Substitutions in an antibody Fv against a nuclear transport factor 2 family protein

The target is a nuclear transport factor 2 family protein from an unclassified Paenarthrobacter, possibly a single domain of it.

Target sequence: MASIDELVRNYYLRVDEDPATVHELFCQDAAYHRPGYGALVGRERLRQFYGQERVIASGNHRLKEVLIADQSAAVRGDFEGKGHSGEDLRVSFADFFTFKEGLIQDRTTYFFMPKV

Starting Fv, numbered sequentially along each chain: VH: DVQLQESGPSLVKPSQTLSLTCSVTGDSVTSGFWSWIRKFPGNRLEYMGFVFFNGNAEYNPSLKSRISITRDTSKNQYYLDLNSVTTEDTATYYCANVSKGYWGQGTLVTVSA VL: DIVLTQSPATLSVTPGNSVSLSCRASQSISNELHWYQQKSHESPRLLIKYVNELQSGIPSRFSGSGSGTDFTLSINSVETEDFGMYFCQQSWDRLRTFGGGTKLEIK

Structure prediction before any mutation:
């Protein structure tokens, strides 16, 4: 079984290269929590999100820090890309992952955006 | 355009190890699940196992003691080793990425004394 | 293992008639059921993903339905090019499994 570090880095490579298959990296009952959506629960819901609903048409995640503890990881980094209408997308992000048997059980995303 | 091509022996003797290579072009073996599937006489398909995008493999429990699937990312290839074959292992062997619908053309391997 | 049972094992049909092929899963697999066609001396060809998502280049006479444990592939007005083997395949478990297949042959 791959290390948690390898699973995390491979997730970002996969989501950048082939988002239509990313749902396969998740547990059957996994959940993704991110700004702009209610909880995205289950592999089919994630397939719809990653394959059809993402605002991102293309881009790259650059990981600045990856912290590992047991079956969990915390990541921060920067994303640069394009939306489906050609608009520039740039954001700093943090992700928290939990893993079960080599698959993502939970992913939670925070964007670096001032509200207060 | 993604292409998968199996290569290896067409005849293997009982008790030997069957070794096959899948050469992949147009996609990376680090991308997704890369599998070996075999078709027996009588048209039954068996999913043998896969190598994961991180290099680990998972196997059909019926083959777990005899099977190994590995990869070489520098050559963009992945491999099947099936130990201690018998005549019941005679089949057409395919490399495939079933999620993406990519299949090699298949290679018939006959296990015979 | 998730067992997929296909029926009938063989279907004889005159071109122009319509047919339905059945696939039943041993446990719920939600919508993670896919259909392949394999003609003699060819590799399997993906027809439909996720029950009813027809793949590019596949004629519209093919369609799929079902959910959970019971799934159907339908071919409206069978053509001579449609004869061959049909397999269902599940992706609910990471270790995929295939059904035993249905042979579609000319009557």
């Amino acid at each position: 079984m791959a290390s948690i570090d390898e699973l995390v880095r491979n997730y970002y490579l996969r989501v950048d290269e082939d988002p239509a298959t990313v749902h396969e990296l998740f547990c059957q009952d996994a959940a993704y929590h991110r700004p702009g959506y209610g909880a995205l629960v289950g592999r089919e819901r994630l397939r719809q999100f990653y394959g059809q609903e993402r605002v991102i048409a293309s881009g790259n995640h650059r990981l600045k820090e990856v912290l590992i503890a047991d079956q969990s990881a915390a990541v921060r980094g920067d994303f640069e890309g394009k939306g489906h209408s050609g608009e520039d997308l740039r954001v700093s992000f943090a992700d928290f992952f939990t893993f079960k048997e080599g698959l993502i059980q939970d992913r939670t995303t925070y964007f670096f955006m001032p509200k207060v | 355009d993604v292409q998968l091509q199996e290569s290896g022996p067409s005849l293997v003797k009982p008790s030997q190890t069957l070794s096959l290579t899948c050469s992949v072009t147009g996609d990376s073996v680090t991308s997704g699940f890369w599998s070996w599937i075999r078709k027996f006489p009588g048209n039954r398909l068996e999913y043998m196992g896969f190598v994961f995008f991180n290099g680990n493999a998972e196997y059909n429990p019926s083959l777990k003691s005899r099977i190994s699937i590995t990869r070489d990312t520098s050559k963009n290839q992945y491999y099947l080793d099936l130990n201690s074959v018998t005549t019941e292992d005679t089949a057409t062997y395919y490399c495939a990425n079933v999620s993406k619908g990519y299949w090699g053309q298949g290679t018939l391997v006959t296990v015979s004394a | 293992d998730i067992v997929l049972t296909q029926s009938p094992a063989t279907l004889s049909v005159t071109p122009g008639n319509s047919v339905s092929l059945s696939c039943r899963a041993s446990q719920s697999i939600s919508n993670e059921l896919h259909w392949y066609q394999q003609k003699s001396h060819e590799s399997p060809r993906l027809l439909i993903k996720y029950v009813n998502e027809l793949q590019s280049g596949i004629p519209s006479r093919f369609s799929g339905s079902g959910s959970g444990t019971d799934f159907t592939l339908s071919i409206n007005s069978v053509e001579t090019e449609d004869f061959g083997m049909y397999f269902c395949q599940q992706s609910w478990d990471r270790l995929r499994t295939f059904g035993g297949g249905t042979k579609l042959e000319i009557k």

Every structure and binding outcome here comes from computation, and none has been measured.

The first trial makes VH F53P and VL Y50K, and the predicted call is that binding is sharply down. In the starting design, which is the parent, F53 in CDR-H2 rests against the target's L7, N10 and L25. Y50 in CDR-L2 hydrogen bonds to the target's H23 and lies against its R47. The variant has no reliable modelled position, so its contacts cannot be read. Proline may distort the loop and lysine may repel R47, but the two effects cannot be separated.

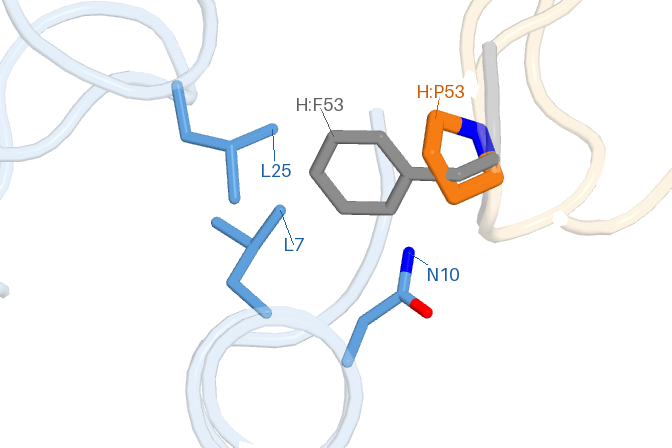
VH F53P laid onto the parent's pose near target L7, N10 and L25, with the old side chain gray, the new one orange and target residues blue. The close-ups each come from a single predicted structure, whose polar contacts are dashed; the text follows the consensus of the predictions, so the two can differ.

The next trial, VH E58T, seems to hurt predicted binding badly. E58 in CDR-H2 has no lasting contact with the target, yet with threonine there the complex cannot be modelled with confidence. The contacts do not explain this.

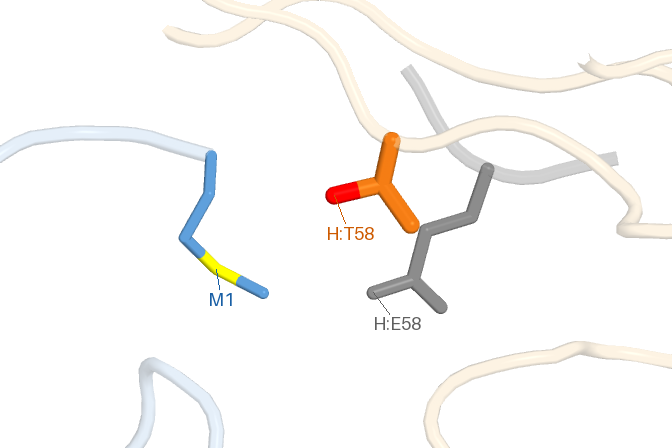
VH E58T with target M1.

The VH N56M and VL Y50Q variant shows greatly reduced computed binding. In the parent, N56 in CDR-H2 sits against the target's M1 and hydrogen bonds to its backbone. Methionine lacks the amide for that bond, while glutamine at VL 50 lacks the ring that lies against R47. Either loss could be why no dependable complex emerges.

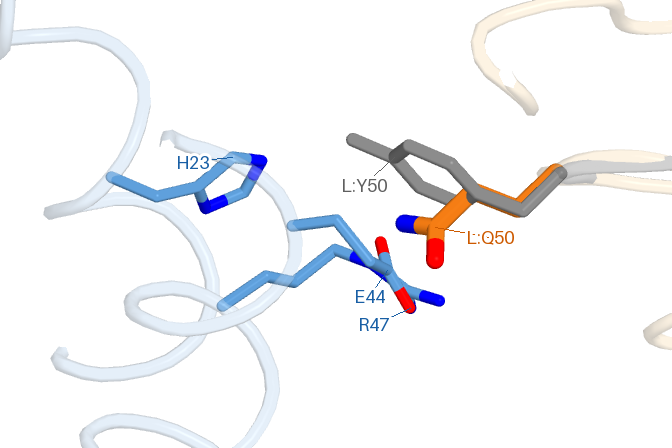
VL Y50Q laid onto the parent's pose near target H23, E44 and R47.

Prediction places VH S31I/F53G/K100R with VL S91A far below the parent. Beforehand, S31 in CDR-H1 grazes the target's R14, K100 in CDR-H3 forms a salt bridge with its D18, and S91 in CDR-L3 uses its backbone to hydrogen bond to its R43. The variant's placement is uncertain. Arginine keeps the charge and alanine keeps the backbone, so deleting the F53 ring is the natural suspect, though it is not isolated here.

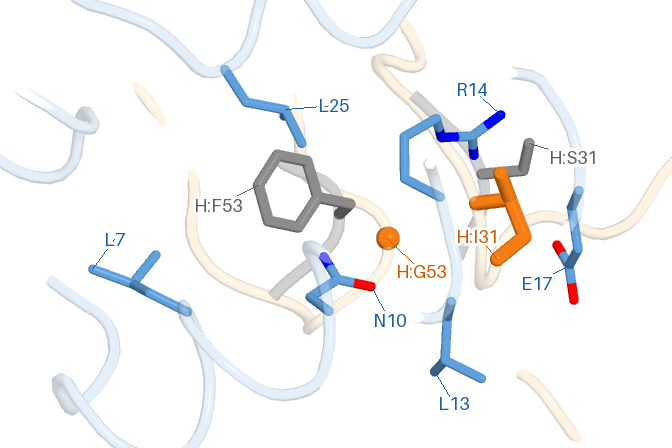
VH F53G and S31I laid onto the parent's pose among target L7, N10, L13, R14, E17 and L25.

For VH S31G/F53R with VL Y50L/S91D, expected affinity falls steeply. Again the model finds no convincing arrangement. Arginine at VH 53 would bring a charge to the target's leucines, and leucine at VL 50 cannot hydrogen bond to H23. Both are plausible costs, but the other substitutions may contribute.

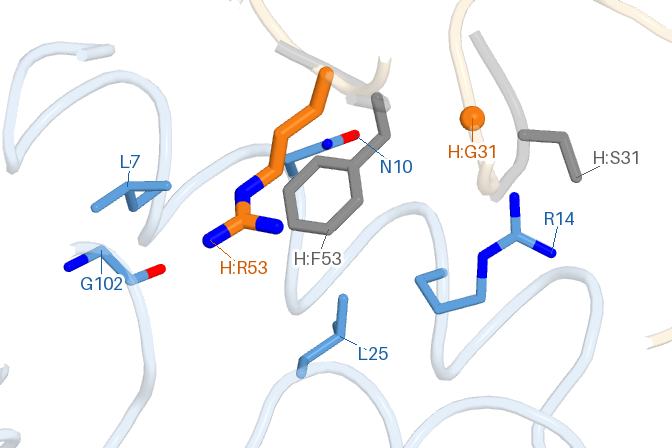
VH F53R and S31G laid onto the parent's pose near target L7, N10, R14 and L25.

For VH S31I/N56D, the computed call is that binding is up. I31 reaches farther than serine, brushing the target's L13 and E17 as well as R14. D56 stays against M1 and hydrogen bonds to the backbones of both M1 and A2, while VL R94 loses a bond to the backbone of the target's E101. A carboxylate is a good acceptor for backbone NH groups, which may suit this end of the target chain. Neither substitution can claim the gain alone, and both pass into the new parent.

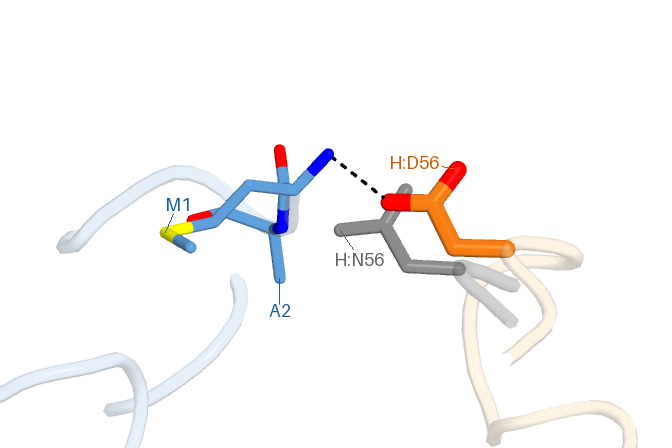
VH N56D with target M1 and A2.

Combining VH K100L with VL N31R appears very harmful to predicted binding. Leucine cannot keep the salt bridge to the target's D18. In CDR-L1, N31 touches and hydrogen bonds to the target's E44. Arginine might pair with that glutamate, but it is much longer and the target's R47 is nearby. No trustworthy model results to tell these possibilities apart.

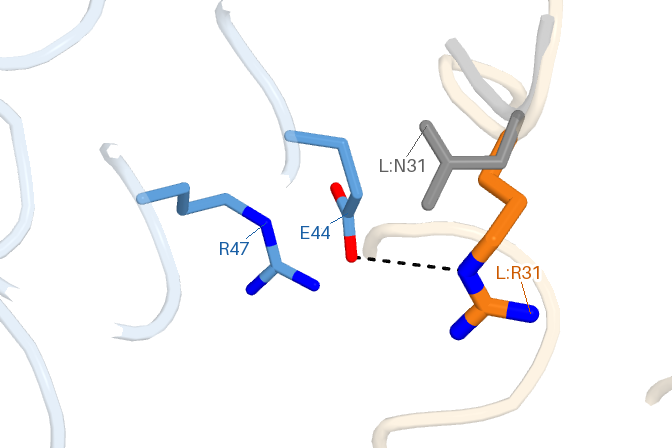
VL N31R with target E44 and R47.

The VH I31K and VL Y50D variant shows much weaker modelled binding, with no settled position on the target. Lysine puts a positive charge where isoleucine brushed the target's L13, R14 and E17. Aspartate could in principle attract the target's R47, but it gives up tyrosine's reach and flat surface, so a matching charge may be a poor trade.

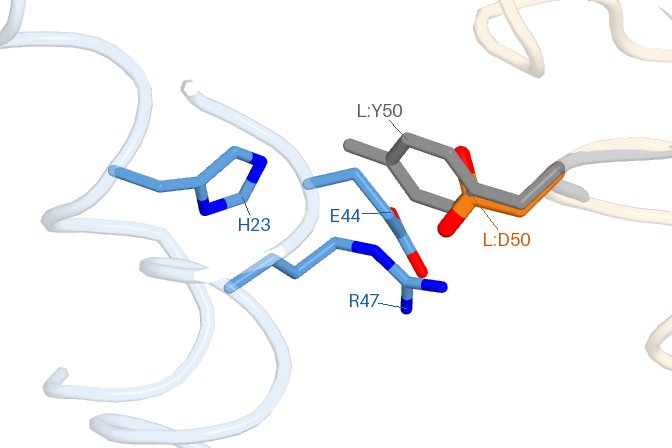
VL Y50D laid onto the parent's pose near target H23, E44 and R47.

VH F33W/D56K ranks below the parent in predicted binding. W33 in CDR-H1 only skims the target's R14 and E24, as phenylalanine did. K56 still lies against M1 but loses the backbone hydrogen bonds to M1 and A2, although VL R94 regains its bond to E101. Lysine cannot accept hydrogen bonds as aspartate does, which probably matters, though the larger ring may also cost something.

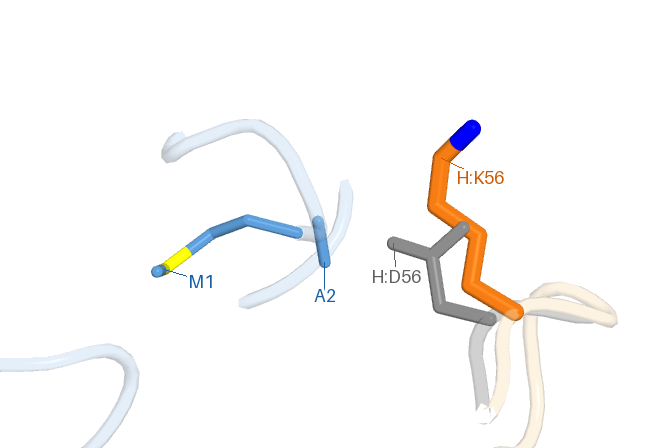
VH D56K with target M1 and A2.

With VH F53H alone, predicted affinity falls. In this parent, F53 covers the target's A2, E6, L7 and N10. Histidine gains a hydrogen bond to N10 but rests on that residue only. Elsewhere, VL N31 loses its packing against E44 and VL R94 recovers the E101 bond. This single substitution suggests that broad nonpolar coverage at VH 53 is worth more than an added polar bond.

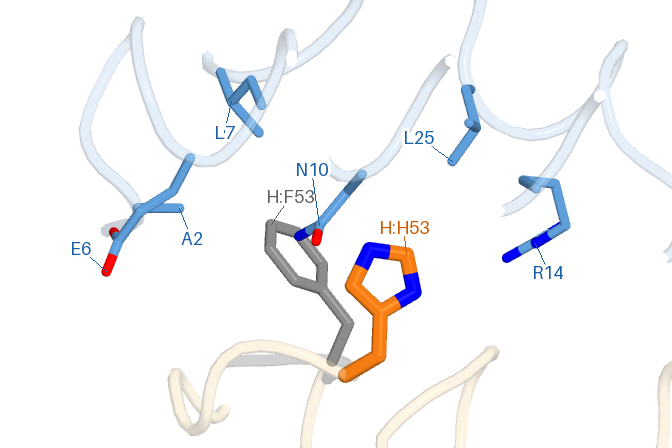
VH F53H among target A2, E6, L7, N10, R14 and L25.

The call for VH F33D is that predicted binding is up. Phenylalanine made glancing contact with the target's R14 and E24, and aspartate keeps only the light touch on R14. No salt bridge appears, but a negative charge near that arginine may be favorable, and the ring seems to have offered little. D33 is carried forward.

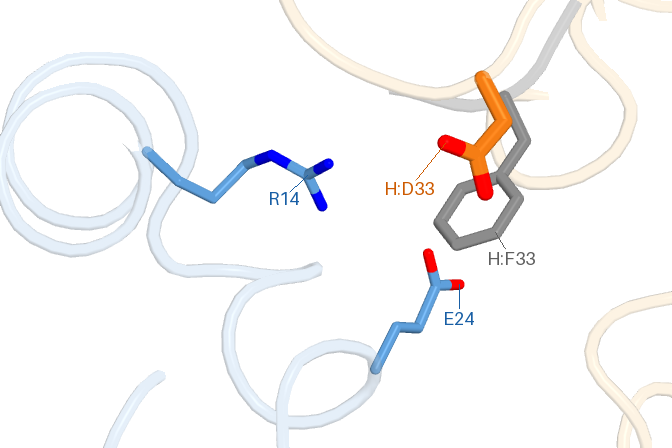
VH F33D with target R14 and E24.

VH V29I/T30R/F52Q with VL W92Y seems to help modelled binding. VH 29 in CDR-H1 and VH 52 in CDR-H2 make no regular target contact before or after, while R30 newly grazes the target's L13. In CDR-L3, Y92 remains against the target's Q28 but loses the hydrogen bonds that the W92 backbone made to Q28 and R43. VL E32 gains a bond to Q28, and VL R94 stops leaning on the target's L103. These shifts do not clearly account for the gain, and the substitutions join the parent together.

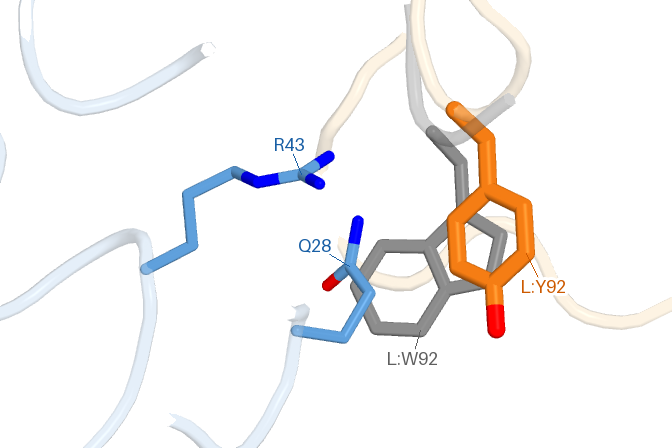
VL W92Y with target Q28 and R43.

The VH V98L/G101A variant shows improved predicted binding and becomes the parent. Neither CDR-H3 position holds a contact with the target in either design, so there is no direct explanation. They do flank VH S99 and K100, which bond to the target's E24 and D18, and slightly larger side chains might steady that short loop.

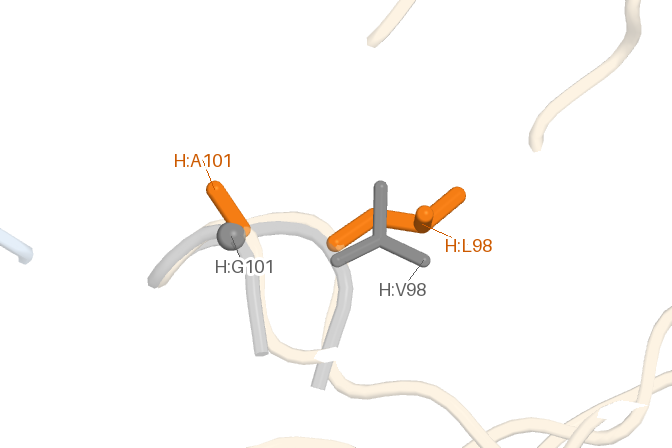
VH V98L and G101A, with no target residue close enough to be drawn.

Computed binding puts VH S99M with VL Y50G/S91G/R96S far below the parent. The target's E24 is held in the parent by a hydrogen bond from S99 and a salt bridge from R96 in CDR-L3, while S91 by now only brushes R43. The substitutions remove both of these E24 partners along with the Y50 ring. The complex cannot be placed reliably, and any of these losses could be responsible.

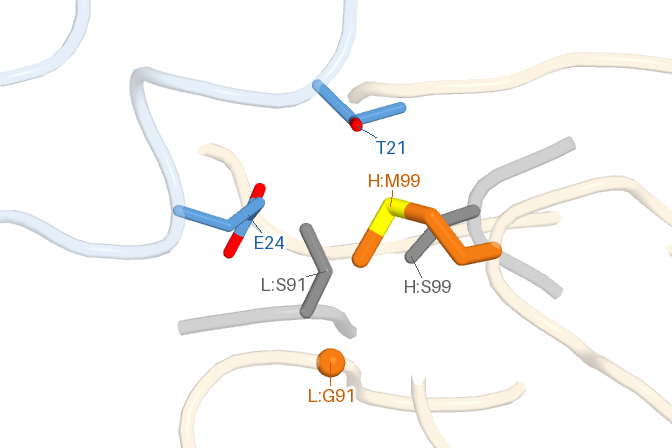
VH S99M and VL S91G with target T21 and E24.

For VL Q55E, expected affinity stays about level. This CDR-L2 position has no persistent target contact as either glutamine or glutamate. VH N54 picks up a hydrogen bond to the target's E6 without evident benefit, and the parent is kept.

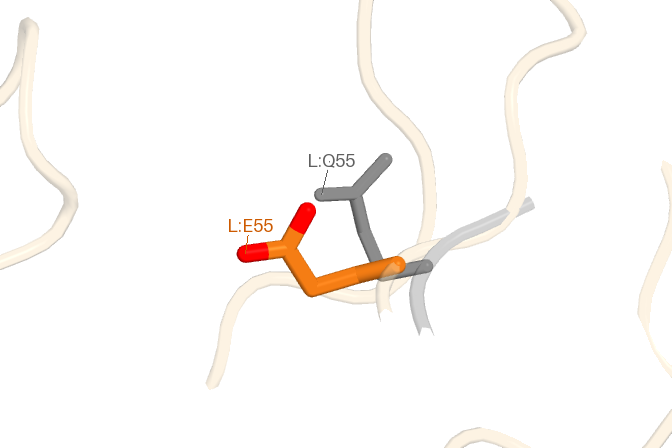
VL Q55E, with no target residue close enough to be drawn.

The best design overall carries VH V29I/T30R/S31I/F33D/F52Q/N56D/V98L/G101A and VL W92Y. It is predicted to bind far better than the start, with a confidently modelled interface.

Final Fv: VH: DVQLQESGPSLVKPSQTLSLTCSVTGDSIRIGDWSWIRKFPGNRLEYMGFVQFNGDAEYNPSLKSRISITRDTSKNQYYLDLNSVTTEDTATYYCANLSKAYWGQGTLVTVSA VL: DIVLTQSPATLSVTPGNSVSLSCRASQSISNELHWYQQKSHESPRLLIKYVNELQSGIPSRFSGSGSGTDFTLSINSVETEDFGMYFCQQSYDRLRTFGGGTKLEIK

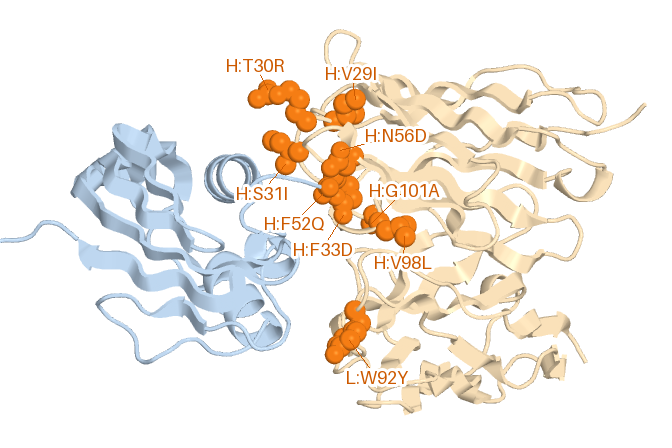
The whole final complex, with the target pale blue, the Fv pale orange and side chains that differ from the start as orange spheres.

On VH, the predictions favor a nonpolar ring at 53 to cover the target's A2, E6, L7 and N10, and isoleucine at 31, which ends up against its L13 and E17. They favor aspartate at 56 to bond to the M1 backbone, and aspartate over phenylalanine at 33, near R14. The target's acidic residues are met by hydrogen bond donors and positive charges: VH K100 pairs with D18, VH S99 and VL R96 with E24, and VL N31 with E44.

Elsewhere on VL, the favored design answers the target's R43 and R47 with the carboxylates of E32 and E53, although E53 also lies near the like-charged E44. VL Y92 rests on the target's Q28, which also bonds to VL E32, and VL Y50 spans the target's H23 and R47.

The predictions argue against replacing VH F53, even with histidine, and against threonine at VH 58, for reasons the contacts do not reveal. They also discourage replacing VL Y50, putting lysine at VH 56, or removing the partners of D18 and E24, though those changes are only ever seen alongside other substitutions.